# Fitting a nanobody to an Lrp/AsnC regulator

A tyrosine on a helix is the landmark of this site, which also takes in a neighbouring loop and strand. The target is an Lrp/AsnC family transcriptional regulator from Actinomycetes, possibly a single domain of it, and the binder is a nanobody. All structures and binding outcomes here are computed, and none has been measured.

Target sequence: MDLAPAQFGFHATAYLWLTVTPGDLDATGTALSLPPETTFTAAVTGAANLLVTVTCRDTEDLYTFITTKVGVLPAVRQVEVVPVLHRLKQAGTRVHNGRLVLD

Starting nanobody: EVQLQASGGGLVQAGGSLRLSCAASRSISSLNLMGWYRQAPGKQRELVASILRTGFTLYPDSVKGRFAISRDNAENTVYLQMNSLKPEDTAVYYCNTLDSDNEFFWGQGTQVTVSS

Computed backbone of the complex, before any changes:
Amino acid sequence: MDLAPAQFGFHATAYLWLTVTPGDLDATGTALSLPPETTFTAAVTGAANLLVTVTCRDTEDLYTFITTKVGVLPAVRQVEVVPVLHRLKQAGTRVHNGRLVLD
Amino acid sequence: EVQLQASGGGLVQAGGSLRLSCAASRSISSLNLMGWYRQAPGKQRELVASILRTGFTLYPDSVKGRFAISRDNAENTVYLQMNSLKPEDTAVYYCNTLDSDNEFFWGQGTQVTVSS
């Protein structure tokens, strides 16, 4: 390992693709934009209608975010979590596959 | 998909205990997390307990030390042991899972009522 992940800003970055009840989309997006882990929010079109990008210290913190910030929102009907693990030194730029998609 | 069946709710006096059960339609050892949430009338849904596949557990301060989540892989069931119950714990309790594909599934609610 070129870098010790946690000590060099190793991150569990994830794209959260959410399906939110349309009438609650603005309120849900606003709520999810507030946590410091959230780096980006956008209303999108398709099966999912809200994209939220989060950066957490590790996988446990990612699931803590999901359970405490997302799971409590009744308007969120579905979540697809696409986490990415990357080495900051090796790429800075190599967000592997650039897509943050597990599948 | 995962089907979840929550049970074990009921009426209990303050200071009492209940154990909720959440039975899953597939092996719980393959699920990324299981959680318990509750919602009282007029209140927002809140996390009560969660357990990851790794065994890591999380509780909000309001129930820490009183509630314990556990799982029984042989019975495909996750439990919530609730001790020292208070009237403020009165709510409908729901279990959920984030499955191996990171999709949420919810069970039906079970009513817990704590009388003073």
């Amino acid at each position: 390992m070129d870098l010790a992940p946690a000590q060099f800003g190793f991150h569990a970055t994830a794209y959260l693709w959410l399906t939110v009840t349309p009438g609650d989309l603005d309120a849900t997006g606003t709520a999810l934009s507030l946590p410091p882990e959230t780096t980006f929010t956008a209303a999108v079109t398709g099966a999912a209608n809200l994209l939220v990008t989060v950066t957490c210290r590790d996988t446990e913190d990612l699931y803590t975010f999901i359970t405490t910030k997302v799971g409590v929102l009744p308007a969120v009907r579905q979540v697809e979590v696409v986490p990415v693990l990357h080495r900051l030194k090796q790429a800075g730029t190599r967000v592997h596959n650039g897509r943050l998609v597990l599948d | 998909e995962v089907q979840l069946q929550a049970s074990g709710g009921g009426l209990v006096q303050a200071g009492g205990s209940l154990r909720l059960s959440c039975a899953a339609s597939r092996s719980i050892s393959s699920l990324n997390l299981m959680g318990w949430y509750r919602q009282a009338p007029g209140k927002q849904r809140e996390l009560v307990a969660s357990i990851l596949r790794t065994g890591f557990t999380l509780y909000p301060d309001s129930v820490k030390g009183r509630f314990a989540i556990s799982r029984d892989n042989a019975e495909n069931t996750v439990y919530l042991q609730m001790n020292s119950l208070k009237p403020e714990d009165t709510a409908v309790y729901y279990c959920n899972t984030l499955d191996s594909d990171n999709e949420f599934f919810w069970g039906q609610g079970t009513q817990v009522t704590v009388s003073s």

Numbering is sequential along each chain, without an antibody scheme. At the start, the nanobody's three CDR loops meet the target's helix from Glu60 to Gly71 and its strand at Val79 and Val81, helped by framework residues Tyr37 and Leu47. Every substitution is in the nanobody, and each mutant is compared with the parent sequence, the best design so far.

## 1. Asn32Tyr

Would Asn32Tyr loosen the nanobody's grip? No, the predicted grip stays about the same. In CDR1, Asn32 only grazes the target's Tyr63, whereas tyrosine packs against it. The nanobody's Asn102 meanwhile loses its hydrogen bond to Tyr63, perhaps cancelling the gain. The parent sequence stays.

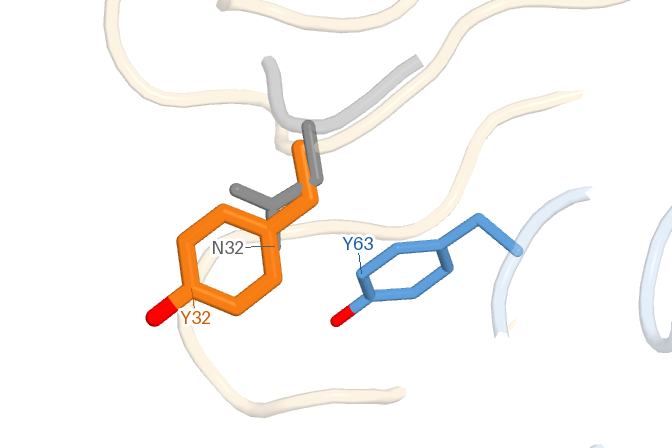
Asn32Tyr beside the target's Tyr63, with the old side chain gray, the new one orange and target residues blue. Here and below, any dashes link polar atoms that lie close in one sampled model; some don't hold up in repeat predictions, and the text doesn't count them.

## 2. Ser50His and Phe56Asn

Does the Ser50His, Phe56Asn mutant retain less affinity? No, it is predicted to hold far more. In CDR2, Ser50 hardly reaches the target's Thr67, but histidine lies against Thr64 and Thr67 and hydrogen-bonds to the latter. Asn56 keeps phenylalanine's contact with the target's Glu60 and adds a hydrogen bond. Both plausibly suit this polar stretch of helix, though their shares cannot be separated here.

Elsewhere, the nanobody's Asn32 settles against Tyr63 and its Arg45 bonds to the backbone of Gly71, while Asn102 loses its bond to Tyr63. This mutant becomes the parent sequence.

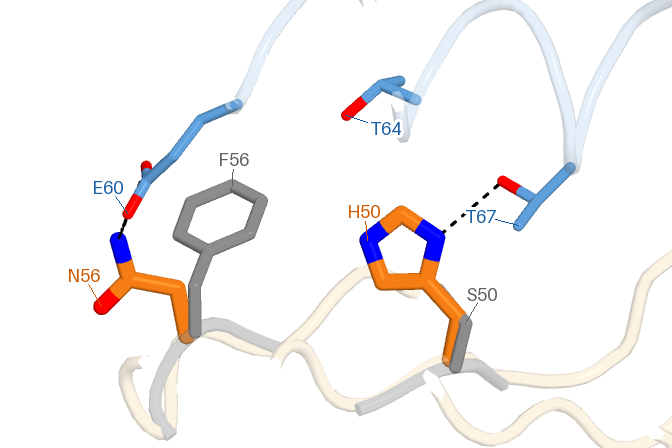
Ser50His and Phe56Asn with the target's Glu60, Thr64 and Thr67.

## 3. Phe104Met

Would switching to Phe104Met improve the design? Yes, it is a predicted improvement. In CDR3, Phe104 touches the target's Ile66, Gly71 and Val79. Methionine keeps only the Val79 packing and the backbone hydrogen bond to it, but the nanobody's Asn32 gains a hydrogen bond to Tyr63 and Arg45 reaches Pro74. A flexible side chain may let the whole interface seat better than a rigid ring does. Met104 is carried forward.

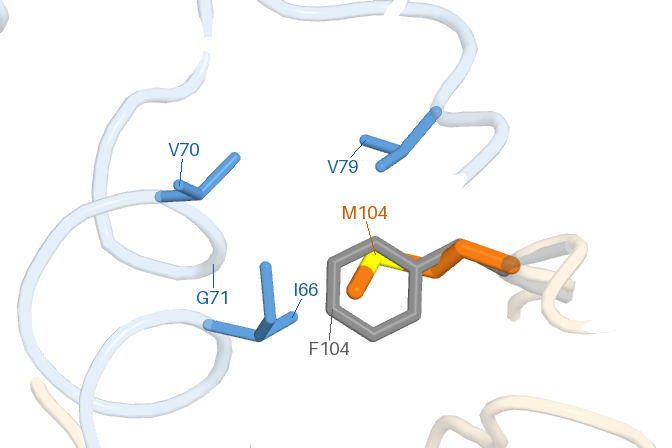
Phe104Met with the target's Ile66, Val70, Gly71 and Val79.

## 4. Thr54Arg and Asn56Lys

Are Thr54Arg and Asn56Lys worth keeping? Not especially, as predicted binding barely changes. Lys56 replaces asparagine's hydrogen bond and packing at the target's Glu60 with a salt bridge, possibly an even trade. Neither residue at position 54 makes lasting contact. The parent sequence is kept.

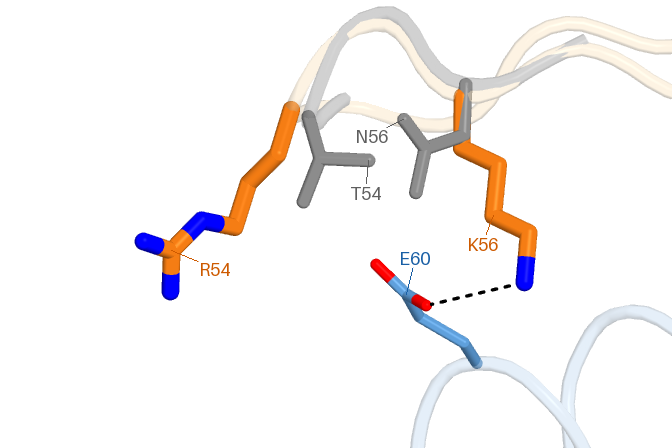
Thr54Arg and Asn56Lys with the target's Glu60.

## 5. Leu52Ile and Thr54Pro

Would binding suffer with Leu52Ile and Thr54Pro? Yes, it is predicted to suffer badly. Leu52 rests on the target's Glu60, but the mutant docks differently, with Ile52 against the target's Phe40 and Leu51 and Pro54 against its Val44. Isoleucine's early branch or proline's constrained backbone could reshape CDR2. Neither is adopted.

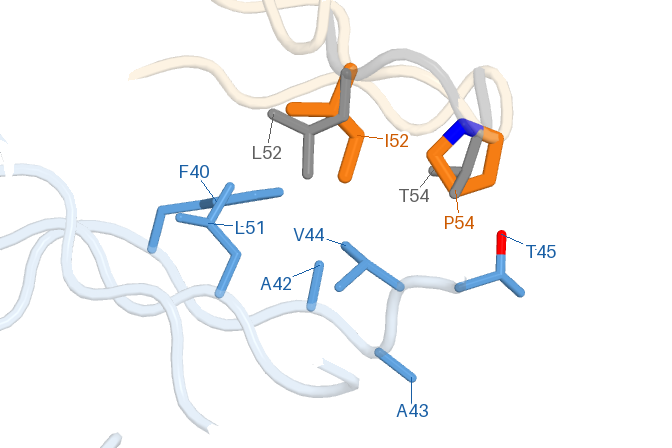
Leu52Ile and Thr54Pro near the target's Phe40, Val44 and Leu51, with the parent overlaid on the mutant's pose.

## 6. Asn32Gly

Where does Asn32Gly land relative to the parent sequence? Far below it in predicted binding. Asn32 now both packs against and hydrogen-bonds to the target's Tyr63, and glycine has no side chain to do either. The nanobody's Leu98 also loses touch with Val81, suggesting that the effect spreads to CDR3. Asn32 stays.

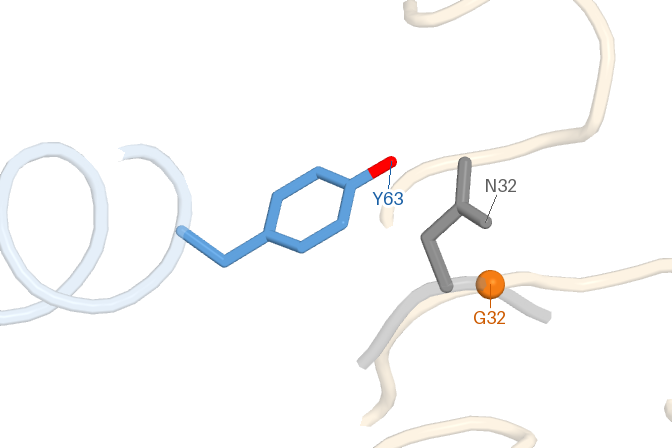
Asn32Gly with the target's Tyr63.

## 7. Asn32Asp and Asp101Asn

Would Asn32Asp with Asp101Asn weaken the grip? Yes, the predicted grip loosens sharply, and no reliable pose emerges. Aspartate cannot donate a hydrogen bond as Asn32 can, and it would bring a charge against the target's Tyr63. That is a plausible cause, since Asp101 only brushes the target's Val81, but the pair is tested together. Both are dropped.

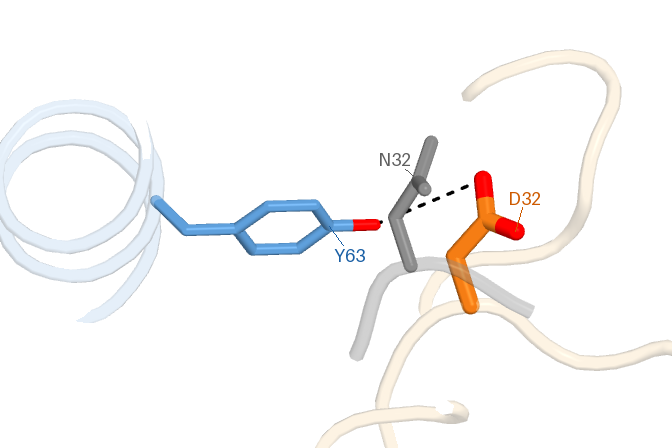
Asn32Asp with the target's Tyr63.

## 8. His50Ser and Asn102Leu

Does the His50Ser, Asn102Leu mutant retain less affinity? Yes, far less is predicted. Ser50 still touches the target's Thr67, but histidine's hydrogen bond and Thr64 contact are gone. Leu102 keeps the backbone bond to Val81 and lies against Tyr63, Val81 and Pro83, yet cannot make the hydrogen bond to Tyr63 that Asn102 has in this parent. The nanobody's Leu98 also leaves Val81. The added hydrophobic contact apparently cannot cover these losses, and the parent sequence stands.

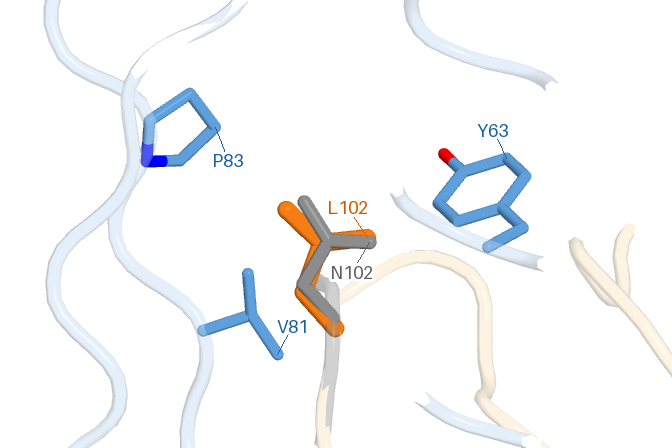
Asn102Leu with the target's Tyr63, Val81 and Pro83.

## 9. Leu33Val and Leu98Arg

Would switching to Leu33Val and Leu98Arg improve the design? No, it is a large predicted setback, with no dependable docking. Both leucines press on the target's Tyr63, with Leu33 also reaching Thr67 and Leu98 reaching Val81. Valine shortens one, and arginine puts a charge into the other's hydrophobic setting. Either could be responsible, and both leucines remain.

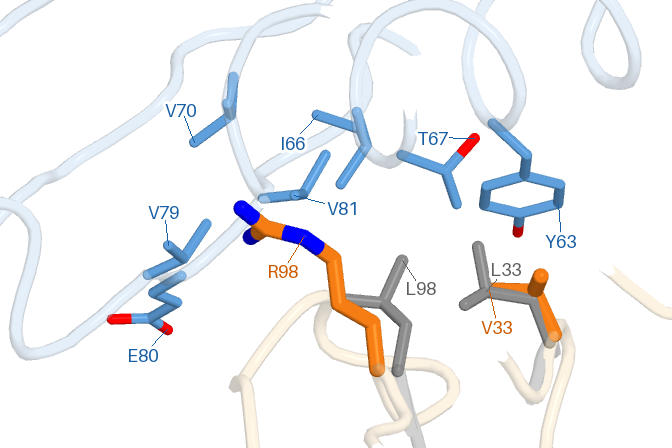
Leu33Val and Leu98Arg overlaid on the parent's pose, near the target's Tyr63, Ile66, Thr67 and Val81.

## 10. Asn32Arg

Is Asn32Arg worth keeping? No, predicted binding declines steeply. The nanobody takes another pose, in which Arg32 lies on the target's Trp17 and forms a salt bridge with Glu80, leaving Tyr63 behind. Tyrosine is tolerated here in the starting design, so charge and shape may matter more than bulk. The substitution is discarded.

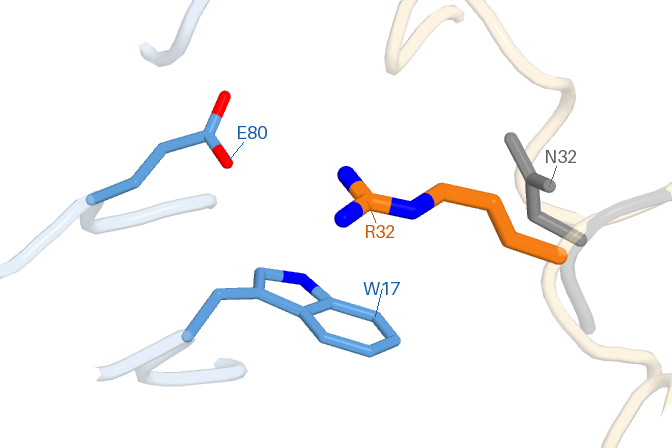
Asn32Arg with the target's Trp17 and Glu80, with the parent overlaid on the mutant's pose.

## 11. Asn32Pro and Asn102Gly

Would binding suffer with Asn32Pro and Asn102Gly? Yes, severely in the prediction, which finds no convincing pose. Both asparagines hydrogen-bond to the target's Tyr63, and neither new side chain can. Stiffening CDR1 while loosening CDR3 may add to the damage. The parent sequence is unchanged.

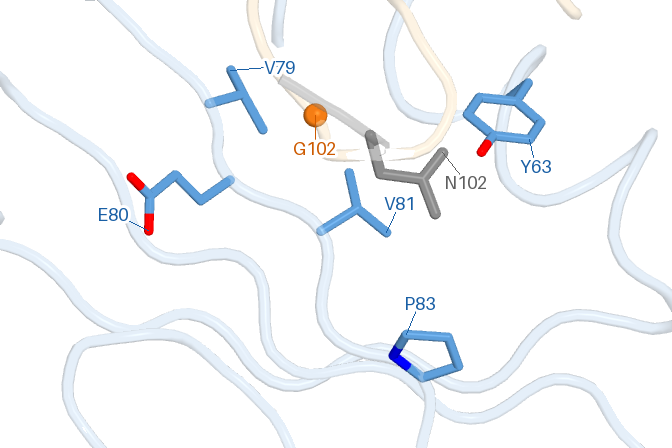
Asn102Gly with the target's Tyr63, Val79, Glu80, Val81 and Pro83.

## 12. Asn102Tyr and Glu103Asn

Where does the Asn102Tyr, Glu103Asn mutant land? About on par in predicted binding. Tyr102 gives up the hydrogen bond to the target's Tyr63, but packs against Tyr63, Val81 and Pro83 and keeps the backbone bond to Val81. Asn103 makes little contact, though it removes a negative charge close to the target's Glu80. Gains and losses may balance, and neither substitution is carried forward.

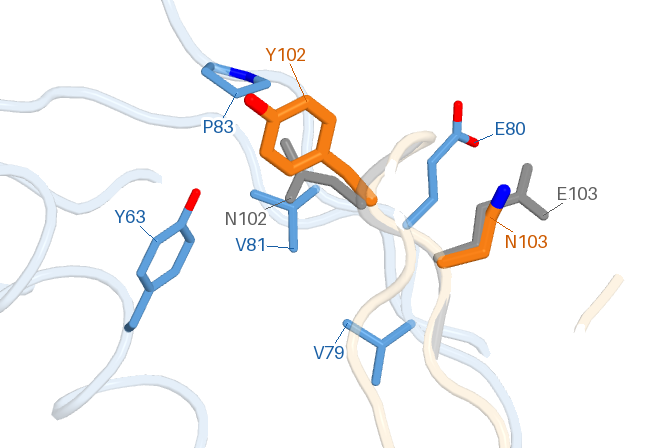
Asn102Tyr and Glu103Asn with the target's Tyr63, Val79, Glu80, Val81 and Pro83.

## 13. Asn56Arg and Glu103Arg

Would Asn56Arg with Glu103Arg loosen the grip? No, the predicted grip tightens. Arg56 upgrades the hydrogen bond with the target's Glu60 to a salt bridge while still packing there, and the nanobody's Thr54 now bonds to Glu60 too. Arg103 rests against the target's Glu80, where glutamate had put like charges together.

Matching both acidic residues is the likely benefit. Neither arginine is tested alone, and the salt bridge from Lys56 in mutant 4 came with no net gain. This mutant becomes the parent sequence.

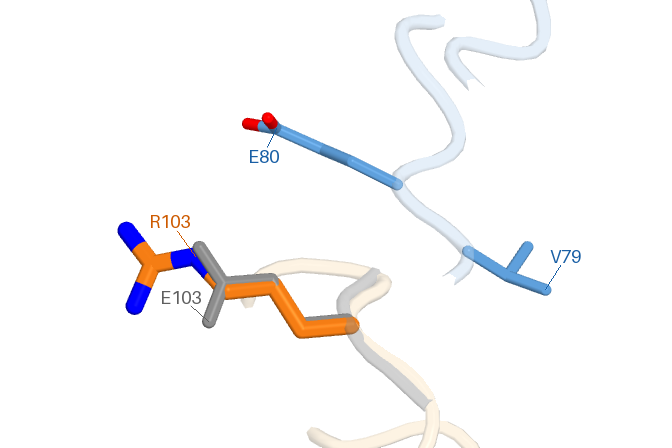
Glu103Arg with the target's Val79 and Glu80.

## 14. His50Ser

Does His50Ser alone retain less affinity? Yes, it is predicted to retain less. Serine scarcely reaches the target's Thr67, losing histidine's hydrogen bond there and its packing on Thr64. A new contact between the nanobody's Leu52 and Tyr63 does not compensate. This isolates a contribution from His50, which stays.

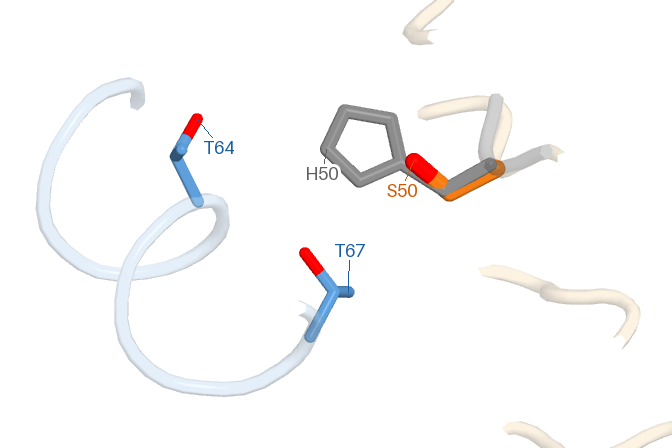
His50Ser with the target's Thr64 and Thr67.

## 15. Asp101Asn

Would switching to Asp101Asn improve the design? No, it is predicted to be a lateral move. Either side chain only skims the target's Val81. Although the parent differs, this points to Asn32Asp as the likelier problem in mutant 7. Asp101 is retained.

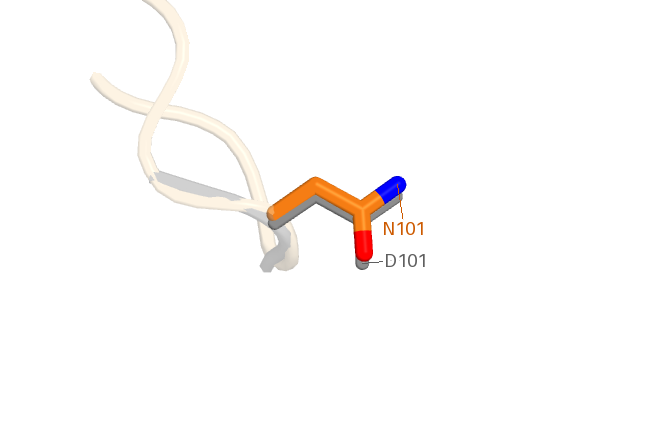
Asp101Asn, with no target residue near enough to draw.

## 16. Met104Phe

Is Met104Phe worth keeping? No, predicted binding declines. The ring regains the target's Ile66 and Gly71, but the backbone hydrogen bond to Val79 is lost. Phenylalanine does make that bond in the parent of mutant 3, so its loss cannot fully explain why methionine comes out ahead in both comparisons. Met104 stays.

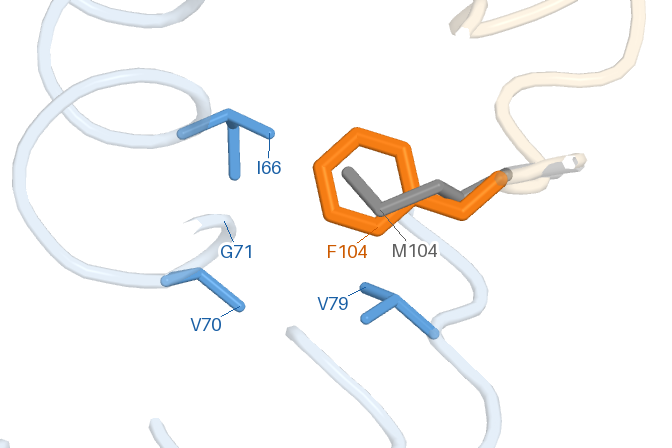
Met104Phe with the target's Ile66, Val70, Gly71 and Val79.

## 17. Asp101Gly

Would binding suffer with Asp101Gly? No, it is predicted to hold steady. Glycine, like aspartate, has only glancing contact with the target's Val81, so this side chain seems dispensable. The parent sequence is kept.

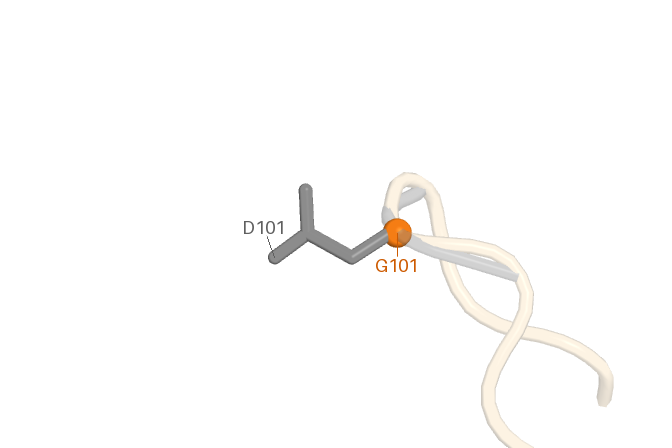
Asp101Gly, with no target residue near enough to draw.

## 18. Leu33Met and Met104Ser

Where does the Leu33Met, Met104Ser mutant land? Below the parent sequence in predicted binding. Met33 keeps the target's Thr67 but loses Tyr63. Ser104 preserves the contacts with Val79 and adds a hydrogen bond to its backbone, while framework Trp106 loses the target's Gly71. Despite new contacts from the nanobody's Arg45, Leu52 and Leu98, poorer hydrophobic fit at either substituted position may prevail. Neither is kept.

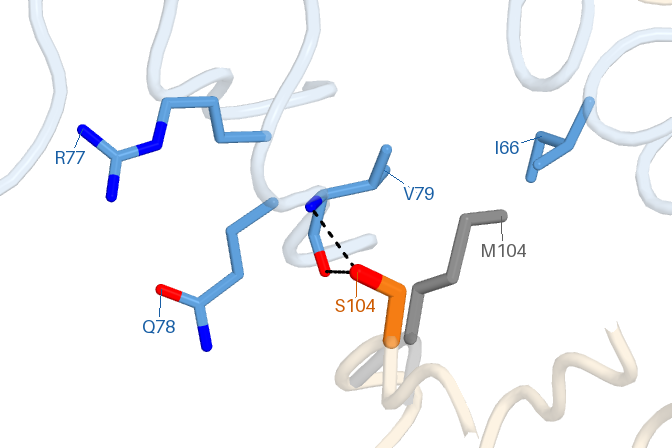
Met104Ser with the target's Ile66, Arg77, Gln78 and Val79.

## 19. His50Ser and Thr54Ser

Would His50Ser with Thr54Ser weaken the grip? Yes, the predicted grip loosens. Ser54 preserves threonine's hydrogen bond to the target's Glu60, while Ser50 touches Thr67 without bonding to it or reaching Thr64. The decline resembles that of His50Ser alone, making position 50 the probable cause. The parent sequence stands.

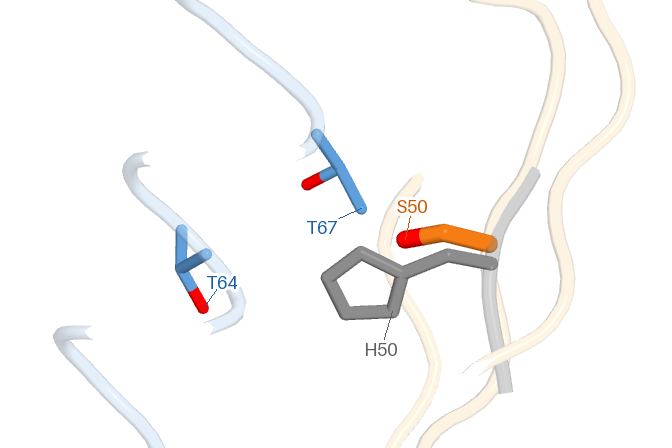
His50Ser with the target's Thr64 and Thr67.

## What this target wants from a binder

The best design is mutant 13, which differs from the start by Ser50His, Phe56Arg, Glu103Arg and Phe104Met. Its interface is confidently modelled, and its predicted binding is far better than the starting nanobody's.

Final nanobody: EVQLQASGGGLVQAGGSLRLSCAASRSISSLNLMGWYRQAPGKQRELVAHILRTGRTLYPDSVKGRFAISRDNAENTVYLQMNSLKPEDTAVYYCNTLDSDNRMFWGQGTQVTVSS

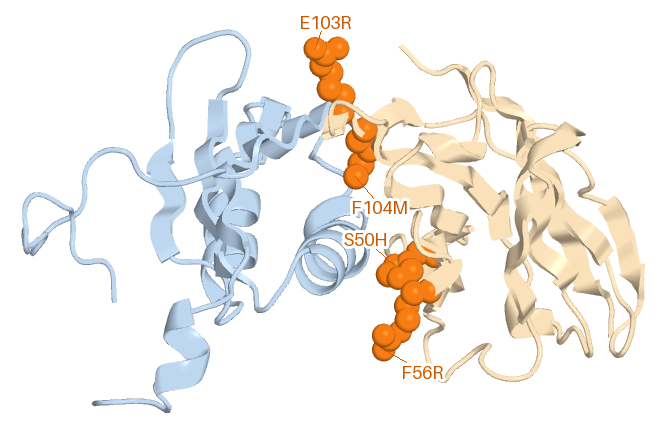
The final complex, with the target pale blue, the nanobody pale orange and side chains that differ from the start as orange spheres.

The predictions favor surrounding the target's Tyr63 with hydrophobic leucines at nanobody positions 33 and 98 and hydrogen-bonding asparagines at 32 and 102. On the same helix, they favor His50 spanning Thr64 and Thr67, and a hydroxyl at 54 beside Leu52 and Arg56 at Glu60. Along the target's strand, nanobody residues 102 and 104 bond backbone to backbone with Val81 and Val79, with flexible methionine preferred to phenylalanine at 104. Arg103 faces Glu80 and is favored as a pair with Arg56. Framework residues Tyr37, Arg45, Leu47 and Trp106, never varied, cover the target from Thr67 to Pro74, while position 101 appears permissive.

The predictions argue against glycine or a charge at 32 and against shrinking His50 to serine. From paired substitutions only, they also counsel caution over replacing the leucines at 33, 52 and 98 or putting proline into CDR1 or CDR2.